User: My target is a bacterial antitoxin SocA-like Panacea domain-containing protein, possibly just one domain of it. What is the site like for my 79-residue minibinder?

Target sequence: MTVNIHNVADYFLNRVETEQGSSITHLKLQKLCYYAQAWYLAFEDEKLFGERFEAWVHGPVNPDLFQKYREYSWQNLPPVETFDSTMLTAEQLDHLDEVWEVYGRYDGKFLEDLTHQEDPWIEARDGYAPSERCNVDIDTNRMKMYYRQKSQVQ

Starting binder: VPGESPDEREDREARQREFEAVASRIVVASIRAIIRNKDIPGAKALIRTIYGNGLQADAQLLAQLFYLVRVLREEKEAQ

Backbone model:
Amino acid sequence: MTVNIHNVADYFLNRVETEQGSSITHLKLQKLCYYAQAWYLAFEDEKLFGERFEAWVHGPVNPDLFQKYREYSWQNLPPVETFDSTMLTAEQLDHLDEVWEVYGRYDGKFLEDLTHQEDPWIEARDGYAPSERCNVDIDTNRMKMYYRQKSQVQ
Amino acid sequence: VPGESPDEREDREARQREFEAVASRIVVASIRAIIRNKDIPGAKALIRTIYGNGLQADAQLLAQLFYLVRVLREEKEAQ
């Protein structure tokens, strides 16, 4: 079975409910899924999932995940009814735990602002005005190289 | 801050930004030293300090922190 972005999204939604009995915003969910993919590319040299992110005004966004939660706009999402962790390996679950530990404490606006400062999103926006609608795919090779470079010890 | 003028507020906020920038550079240097030396006790102490004091994060700090978290997990599993 191949992991998809919805499996990863459900992990984060379940993680929030388990810890505090609350939910996260759609904006935050999109960014957590983005960082999950970005760091998996950087450390494992492969995609965690096949879905791609577009360089929206609000930072990296997967359109299919956006469509699933369209009626909530960027706001709080409902809790997941079930979470099937058998779609994820132990290594993938450990990876998602690491993403949560580092990024999970920040709200969606902070994470959006963070992605606006990072080359993968900036480069995909080349030629677009700051508030202009943009559907350009963020290059996964640039994600891999950028985050690998940012993690290097000197 | 009661009674603070707009100019006084701007000065205070500028000093705070400068302090946070210096602190961030020190934390990044500490992360790099900890990883280089495989100092697991130091890594745990640094993580507690970062999260416990609300240090303003930036892209470089969070990238280095992510690598540190990964290293700690891998060292634990190797034991």

Reply: The site is mostly helical. It includes the target's hydrophobic W39, F43, V99, V102, F110 and L114, its acidic E44, D94, D97, E98 and E101, a loop carrying R105 and Y106, and the C-terminal stretch around K150. All structures and binding changes here are computed, and none is confirmed by measurement.

User: Each variant is compared with the best design so far, the parent sequence. Any binding benefit from I50A, A57S and R73A?

Reply: None. They are a large predicted liability, and no reliable complex emerges. In the parent sequence, R73 on binder helix 3 forms salt bridges with the target's E91, D94 and E98, loop residue A57 rests against target Y106, and I50 makes no lasting contact. Losing the charge pairing is a plausible cause, though the mutations aren't separated.

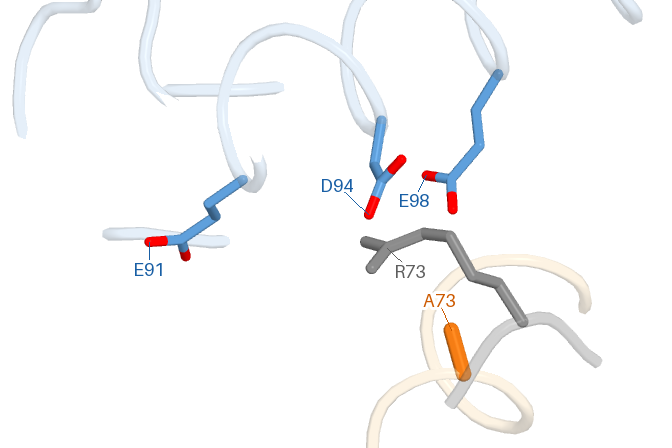
R73A beside target E91, D94 and E98, with the old side chain gray, the new one orange and target residues blue. Only one of the repeated predictions is pictured each time, with dashes for its possible hydrogen bonds; the description keeps to bonds found in a majority of the models.

User: Verdict on F66P with R73K?

Reply: Strongly detrimental in the prediction, with no dependable binding mode. F66, on binder helix 3, nestles among the target's W39, F43, E98, V99 and V102. Proline removes that ring and tends to disrupt helices, which probably matters more than swapping arginine for another positive residue.

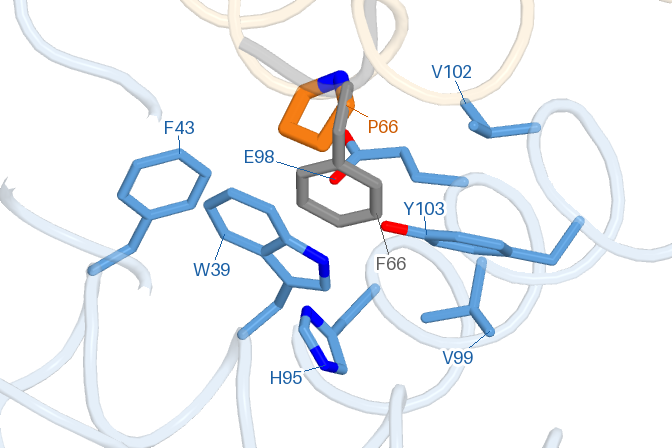
F66P overlaid on the parent pose, with target W39, F43, V99 and V102.

User: Can I order Y51W, L62I and F66R without worrying about losing binding?

Reply: No, predicted binding drops sharply, and the binder's placement becomes uncertain. In the parent sequence, Y51 on helix 2 touches target R105 and hydrogen-bonds to the E101 backbone, while L62 on helix 3 meets target Y103, Y106 and L114. Changing either could contribute, but the likeliest problem is F66R, which puts a charge into a largely hydrophobic pocket.

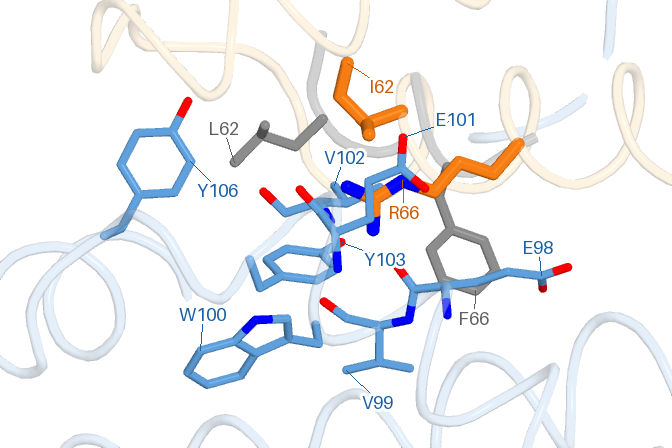
F66R and L62I overlaid on the parent pose, with target E98, V102, Y103 and Y106.

User: What would you expect from R36A, I50L and Y51T?

Reply: Expect roughly unchanged binding, so the parent sequence stays. Binder T51 trades the tyrosine's contacts for a backbone hydrogen bond to target R105. R36A, on helix 1, removes only a glancing touch on target V153, and position 50 still has no lasting contact. The tyrosine ring appears dispensable.

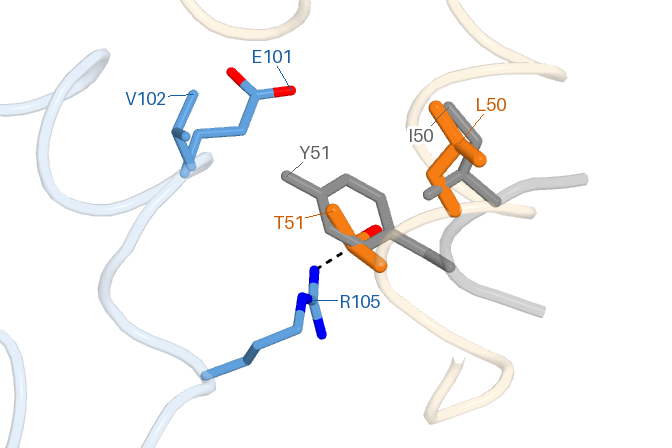
Y51T and I50L with target E101, V102 and R105.

User: Does the variant with R32K and Y51D weaken or strengthen the association?

Reply: Neither, by prediction, and it isn't kept. K32 on binder helix 1 leans on target V153 just as the arginine does. D51 replaces the tyrosine's contacts with a salt bridge to target R105, which looks like an even exchange.

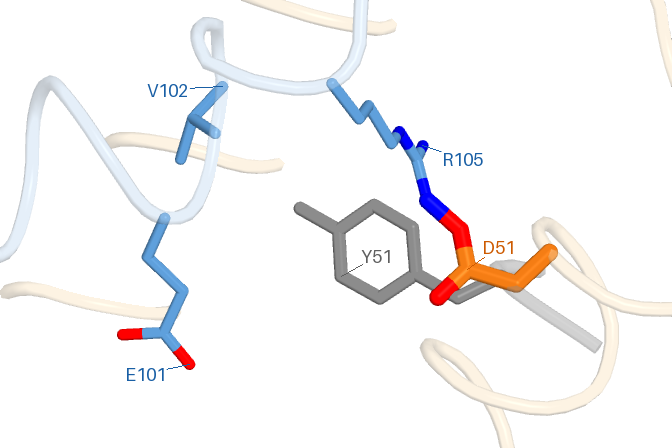
Y51D with target E101, V102 and R105.

User: Hypothetically, would R36T, Y51E and F66A make binding worse or better?

Reply: Far worse, as modelled, without a trustworthy bound structure. Binder positions 36 and 51 tolerate other substitutions, including an acid at 51, so suspicion falls on F66A. A methyl group can't fill the space that the ring occupies against target W39 and F43.

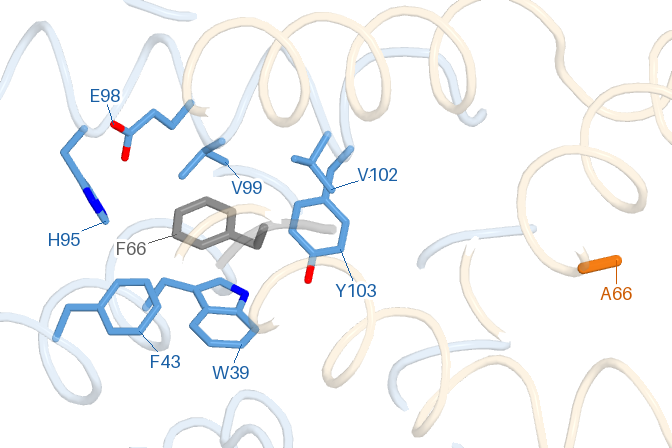
F66A overlaid on the parent pose, with target W39, F43, V99 and V102.

User: Any binding benefit from R36P, Y51F and L65P?

Reply: None. The set is a severe predicted liability and leaves the complex unresolved. Binder R36 and L65 only graze target V153 and V102, respectively, and Y51F just removes a hydroxyl. Those contacts explain little, but prolines in helices 1 and 3 could distort the binder itself.

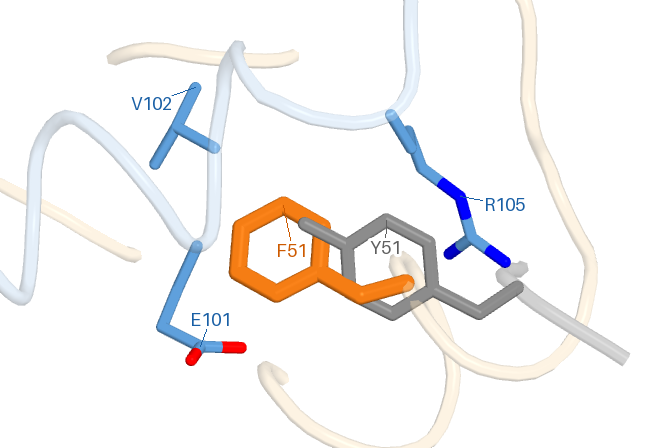
Y51F with target E101, V102 and R105.

User: Verdict on V28A, Q56D and A59V?

Reply: Beneficial in the prediction, and this becomes the parent sequence. On binder helix 3, V59 reaches target L114 and K150 as well as E118, which alanine already touches. A28 on helix 1 gains contact with target Q152, and loop position 56 shifts from brushing target F110 to brushing Q117.

Nearby, binder L55 settles against target F110 and D113, while Y51 and A57 lose their contacts. With that much rearrangement, no single mutation can take the credit.

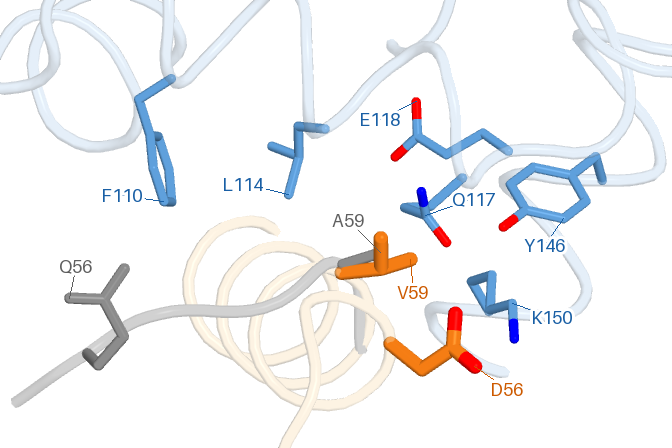
A59V and Q56D with target F110, L114, Q117, E118 and K150.

User: Can I order V59A with E75L without losing binding?

Reply: Yes, binding is predicted to improve, and both mutations carry forward. Back as alanine, binder position 59 only skims target L114 and Q117. Position 75 on helix 3 has no lasting contact before or after.

Elsewhere, binder D56 gains a hydrogen bond to target Y106, Q60 gains one to target K150, and Y51 returns to target R105, though L55 loses its packing. The smaller side chain may let these polar groups seat better, but E75L could also contribute.

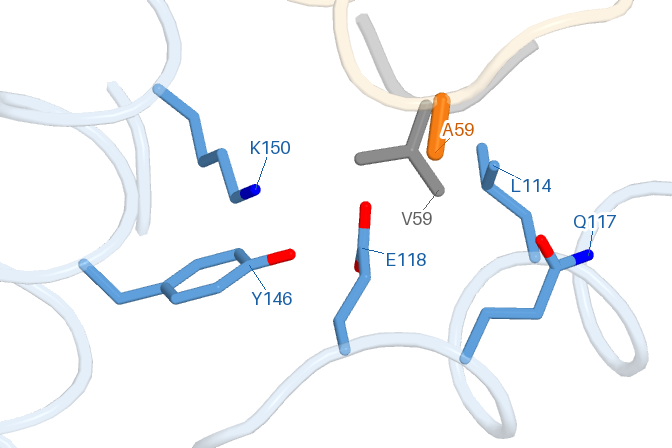
V59A with target L114, Q117, E118 and K150.

User: What would you expect if L62S were applied alone?

Reply: Expect stronger binding, probably, so this is the new parent sequence. Binder L62 lies against target Y103 and Y106, whereas S62 meets L114. The neighbouring binder loop gains contacts: D56 rests on target Y106, and A57 meets target F110 and makes a backbone hydrogen bond to Q117.

Some helix 3 contacts go, including the R70 hydrogen bond to target H95. A reasonable inference is that a small residue at 62 gives the loop room to approach, outweighing those losses.

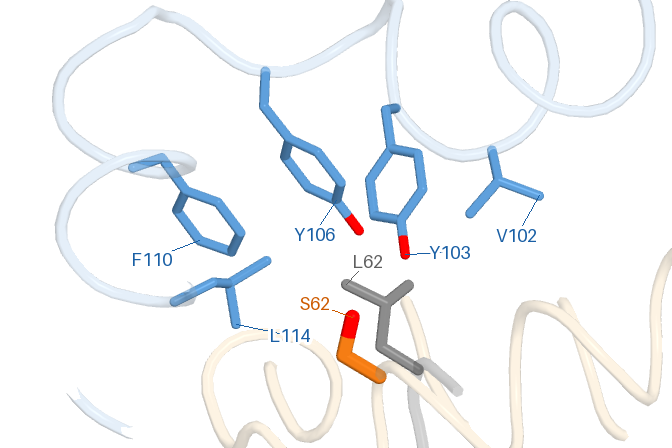
L62S with target Y103, Y106, F110 and L114.

User: Does D56E weaken or strengthen the association?

Reply: It weakens it greatly in the prediction. Binder E56 keeps the aspartate's hydrogen bond and packing with target Y106 and adds F110, so local contacts don't explain the drop. Farther away, binder R73 loses its salt bridges to target D97 and E101, its partners in this parent sequence. The extra methylene may shift how the binder sits.

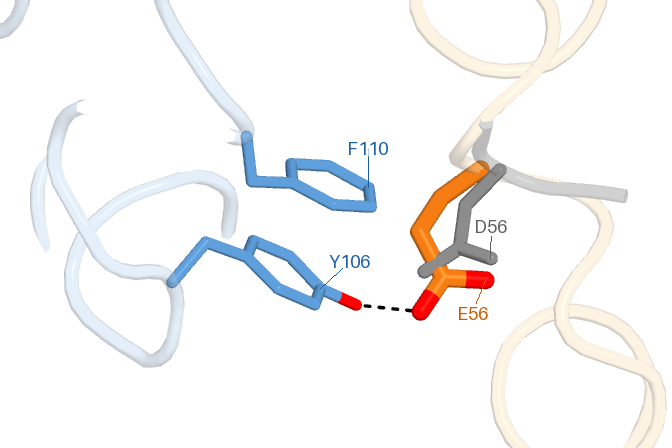
D56E with target Y106 and F110.

User: Would A63K with Q64N make this binder worse or better?

Reply: Much worse, as computed. A63 on binder helix 3 fits against target W39 and K150. Lysine keeps W39 and reaches target Y146, Y147 and Q149, but binder Q60 loses its hydrogen bonds to K150. Position 64 only grazes K150 either way. The long lysine may crowd a spot suited to a small residue, though its effect isn't isolated.

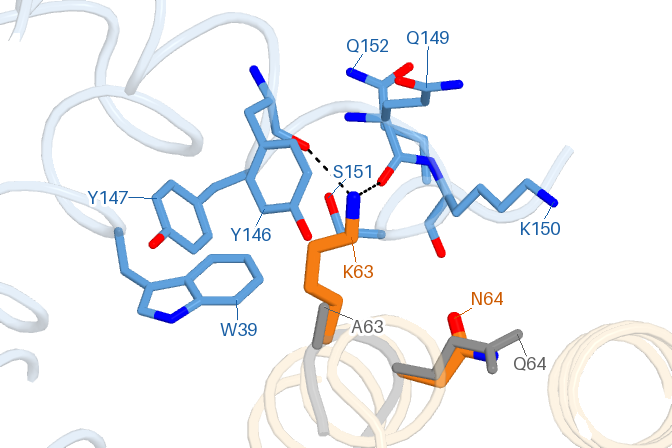
A63K and Q64N with target W39, Y146, Y147, Q149 and K150.

User: Any benefit from V69F with R70I?

Reply: None. The pair is a major predicted liability, with no convincing docked arrangement. Binder R70 lies along target F43 and forms salt bridges with E44 and E98, which isoleucine can't make. Its helix 3 neighbour V69 sits against target E101 and V102, where phenylalanine may be too bulky. Either could be responsible.

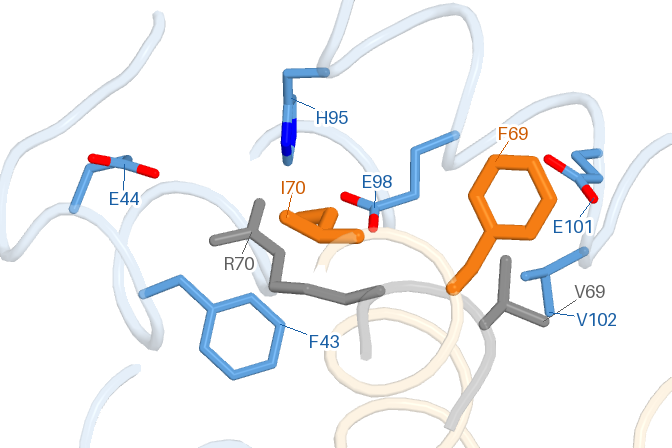
R70I and V69F overlaid on the parent pose, with target F43, E44, E98, E101 and V102.

User: Verdict on R32Y with Y67N?

Reply: Highly detrimental, by prediction, and the binder can't be placed reliably. R32 has no lasting target contact in this parent sequence, while Y67 on helix 3 covers target F43, S151 and V153. Replacing that broad ring with a small polar group is the likelier cause.

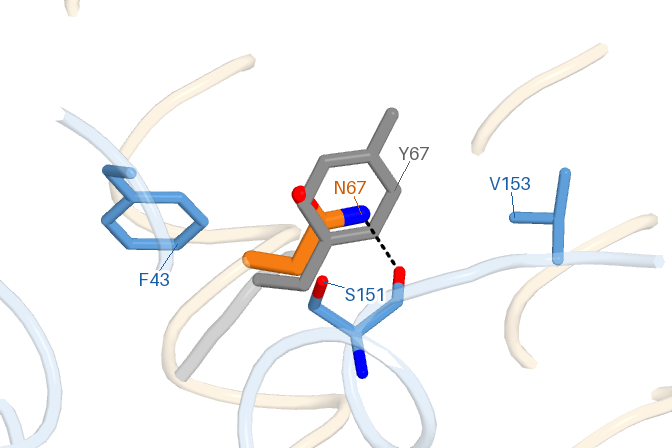
Y67N with target F43, S151 and V153.

User: Can I safely order Y51P with A57I?

Reply: No, binding is expected to drop. Binder P51 still touches target R105. I57 keeps target F110 and adds Y106, but lacks the alanine's backbone hydrogen bond to Q117, and binder D56 loses its hold on Y106. Isoleucine may displace its neighbour, or proline may strain helix 2.

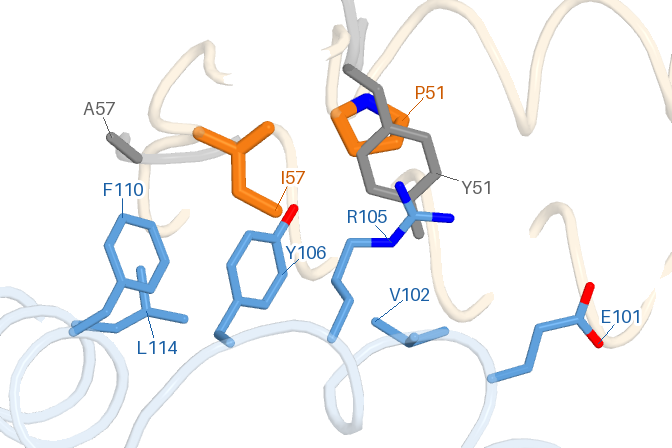
A57I and Y51P with target R105, Y106 and F110.

User: What would you expect from D56G, D58F and R73N?

Reply: Expect much weaker binding. In the binder loop, F58 gains packing against target V102, Y103, Y106 and F110, whereas aspartate only brushes L114 and Q117. However, G56 lets go of target Y106, and N73 offers a hydrogen bond to target E98 in place of salt bridges to D97 and E101. The new hydrophobic contact apparently doesn't repay those losses.

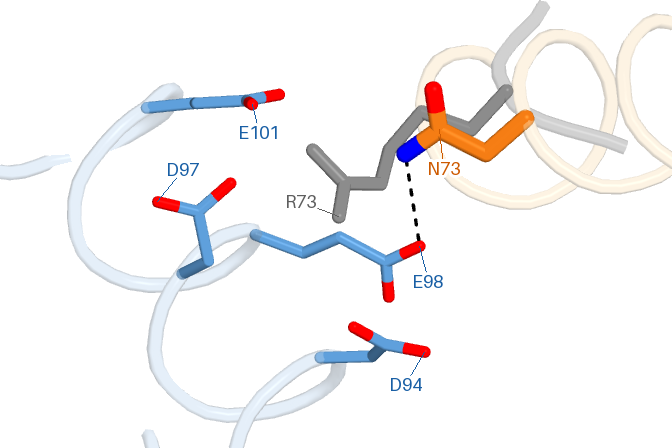
R73N with target D94, D97, E98 and E101.

User: Which design comes out best overall?

Reply: The one carrying V28A, Q56D, L62S and E75L, with position 59 back at alanine. It is predicted to bind far better than the start, and its interface is modelled with confidence.

Its sequence: VPGESPDEREDREARQREFEAVASRIVAASIRAIIRNKDIPGAKALIRTIYGNGLDADAQLSAQLFYLVRVLRELKEAQ

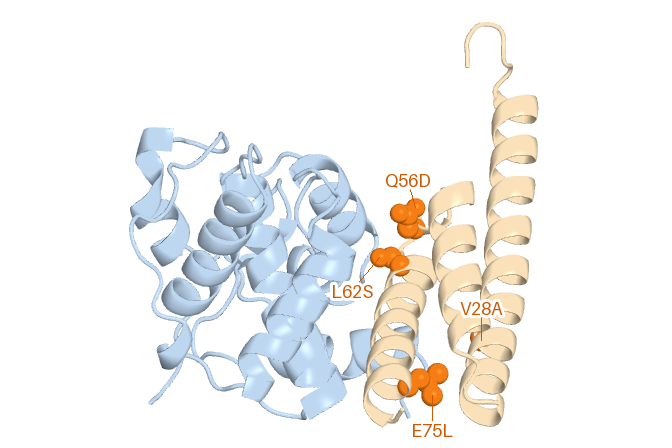
The whole final complex, with the target pale blue, the binder pale orange and side chains that differ from the start as orange spheres.

User: So what does this target want from a binder?

Reply: The predictions favor an interface carried by binder helix 3. It has aromatic F66 in the pocket formed by target W39, F43, V99, V102 and Y103, with Y67 alongside. Long, positive R70 and R73 pair with the target's E44, E98, D97 and E101. These roles are inferred from contacts and from variants with several mutations.

They also favor compact residues in and near the binder's loop: serine over leucine at 62 and aspartate over glutamate at 56, each supported by a single mutation. Less directly, they favor alanine at 57, 59 and 63, with Q60 hydrogen-bonding to target K150. Binder positions 32, 36, 50 and 51 look more permissive.

They argue against prolines in the helices, losing the aromatic rings or arginines of the helix 3 interface, and extra bulk at 57, 63 or 69, even where it adds contacts.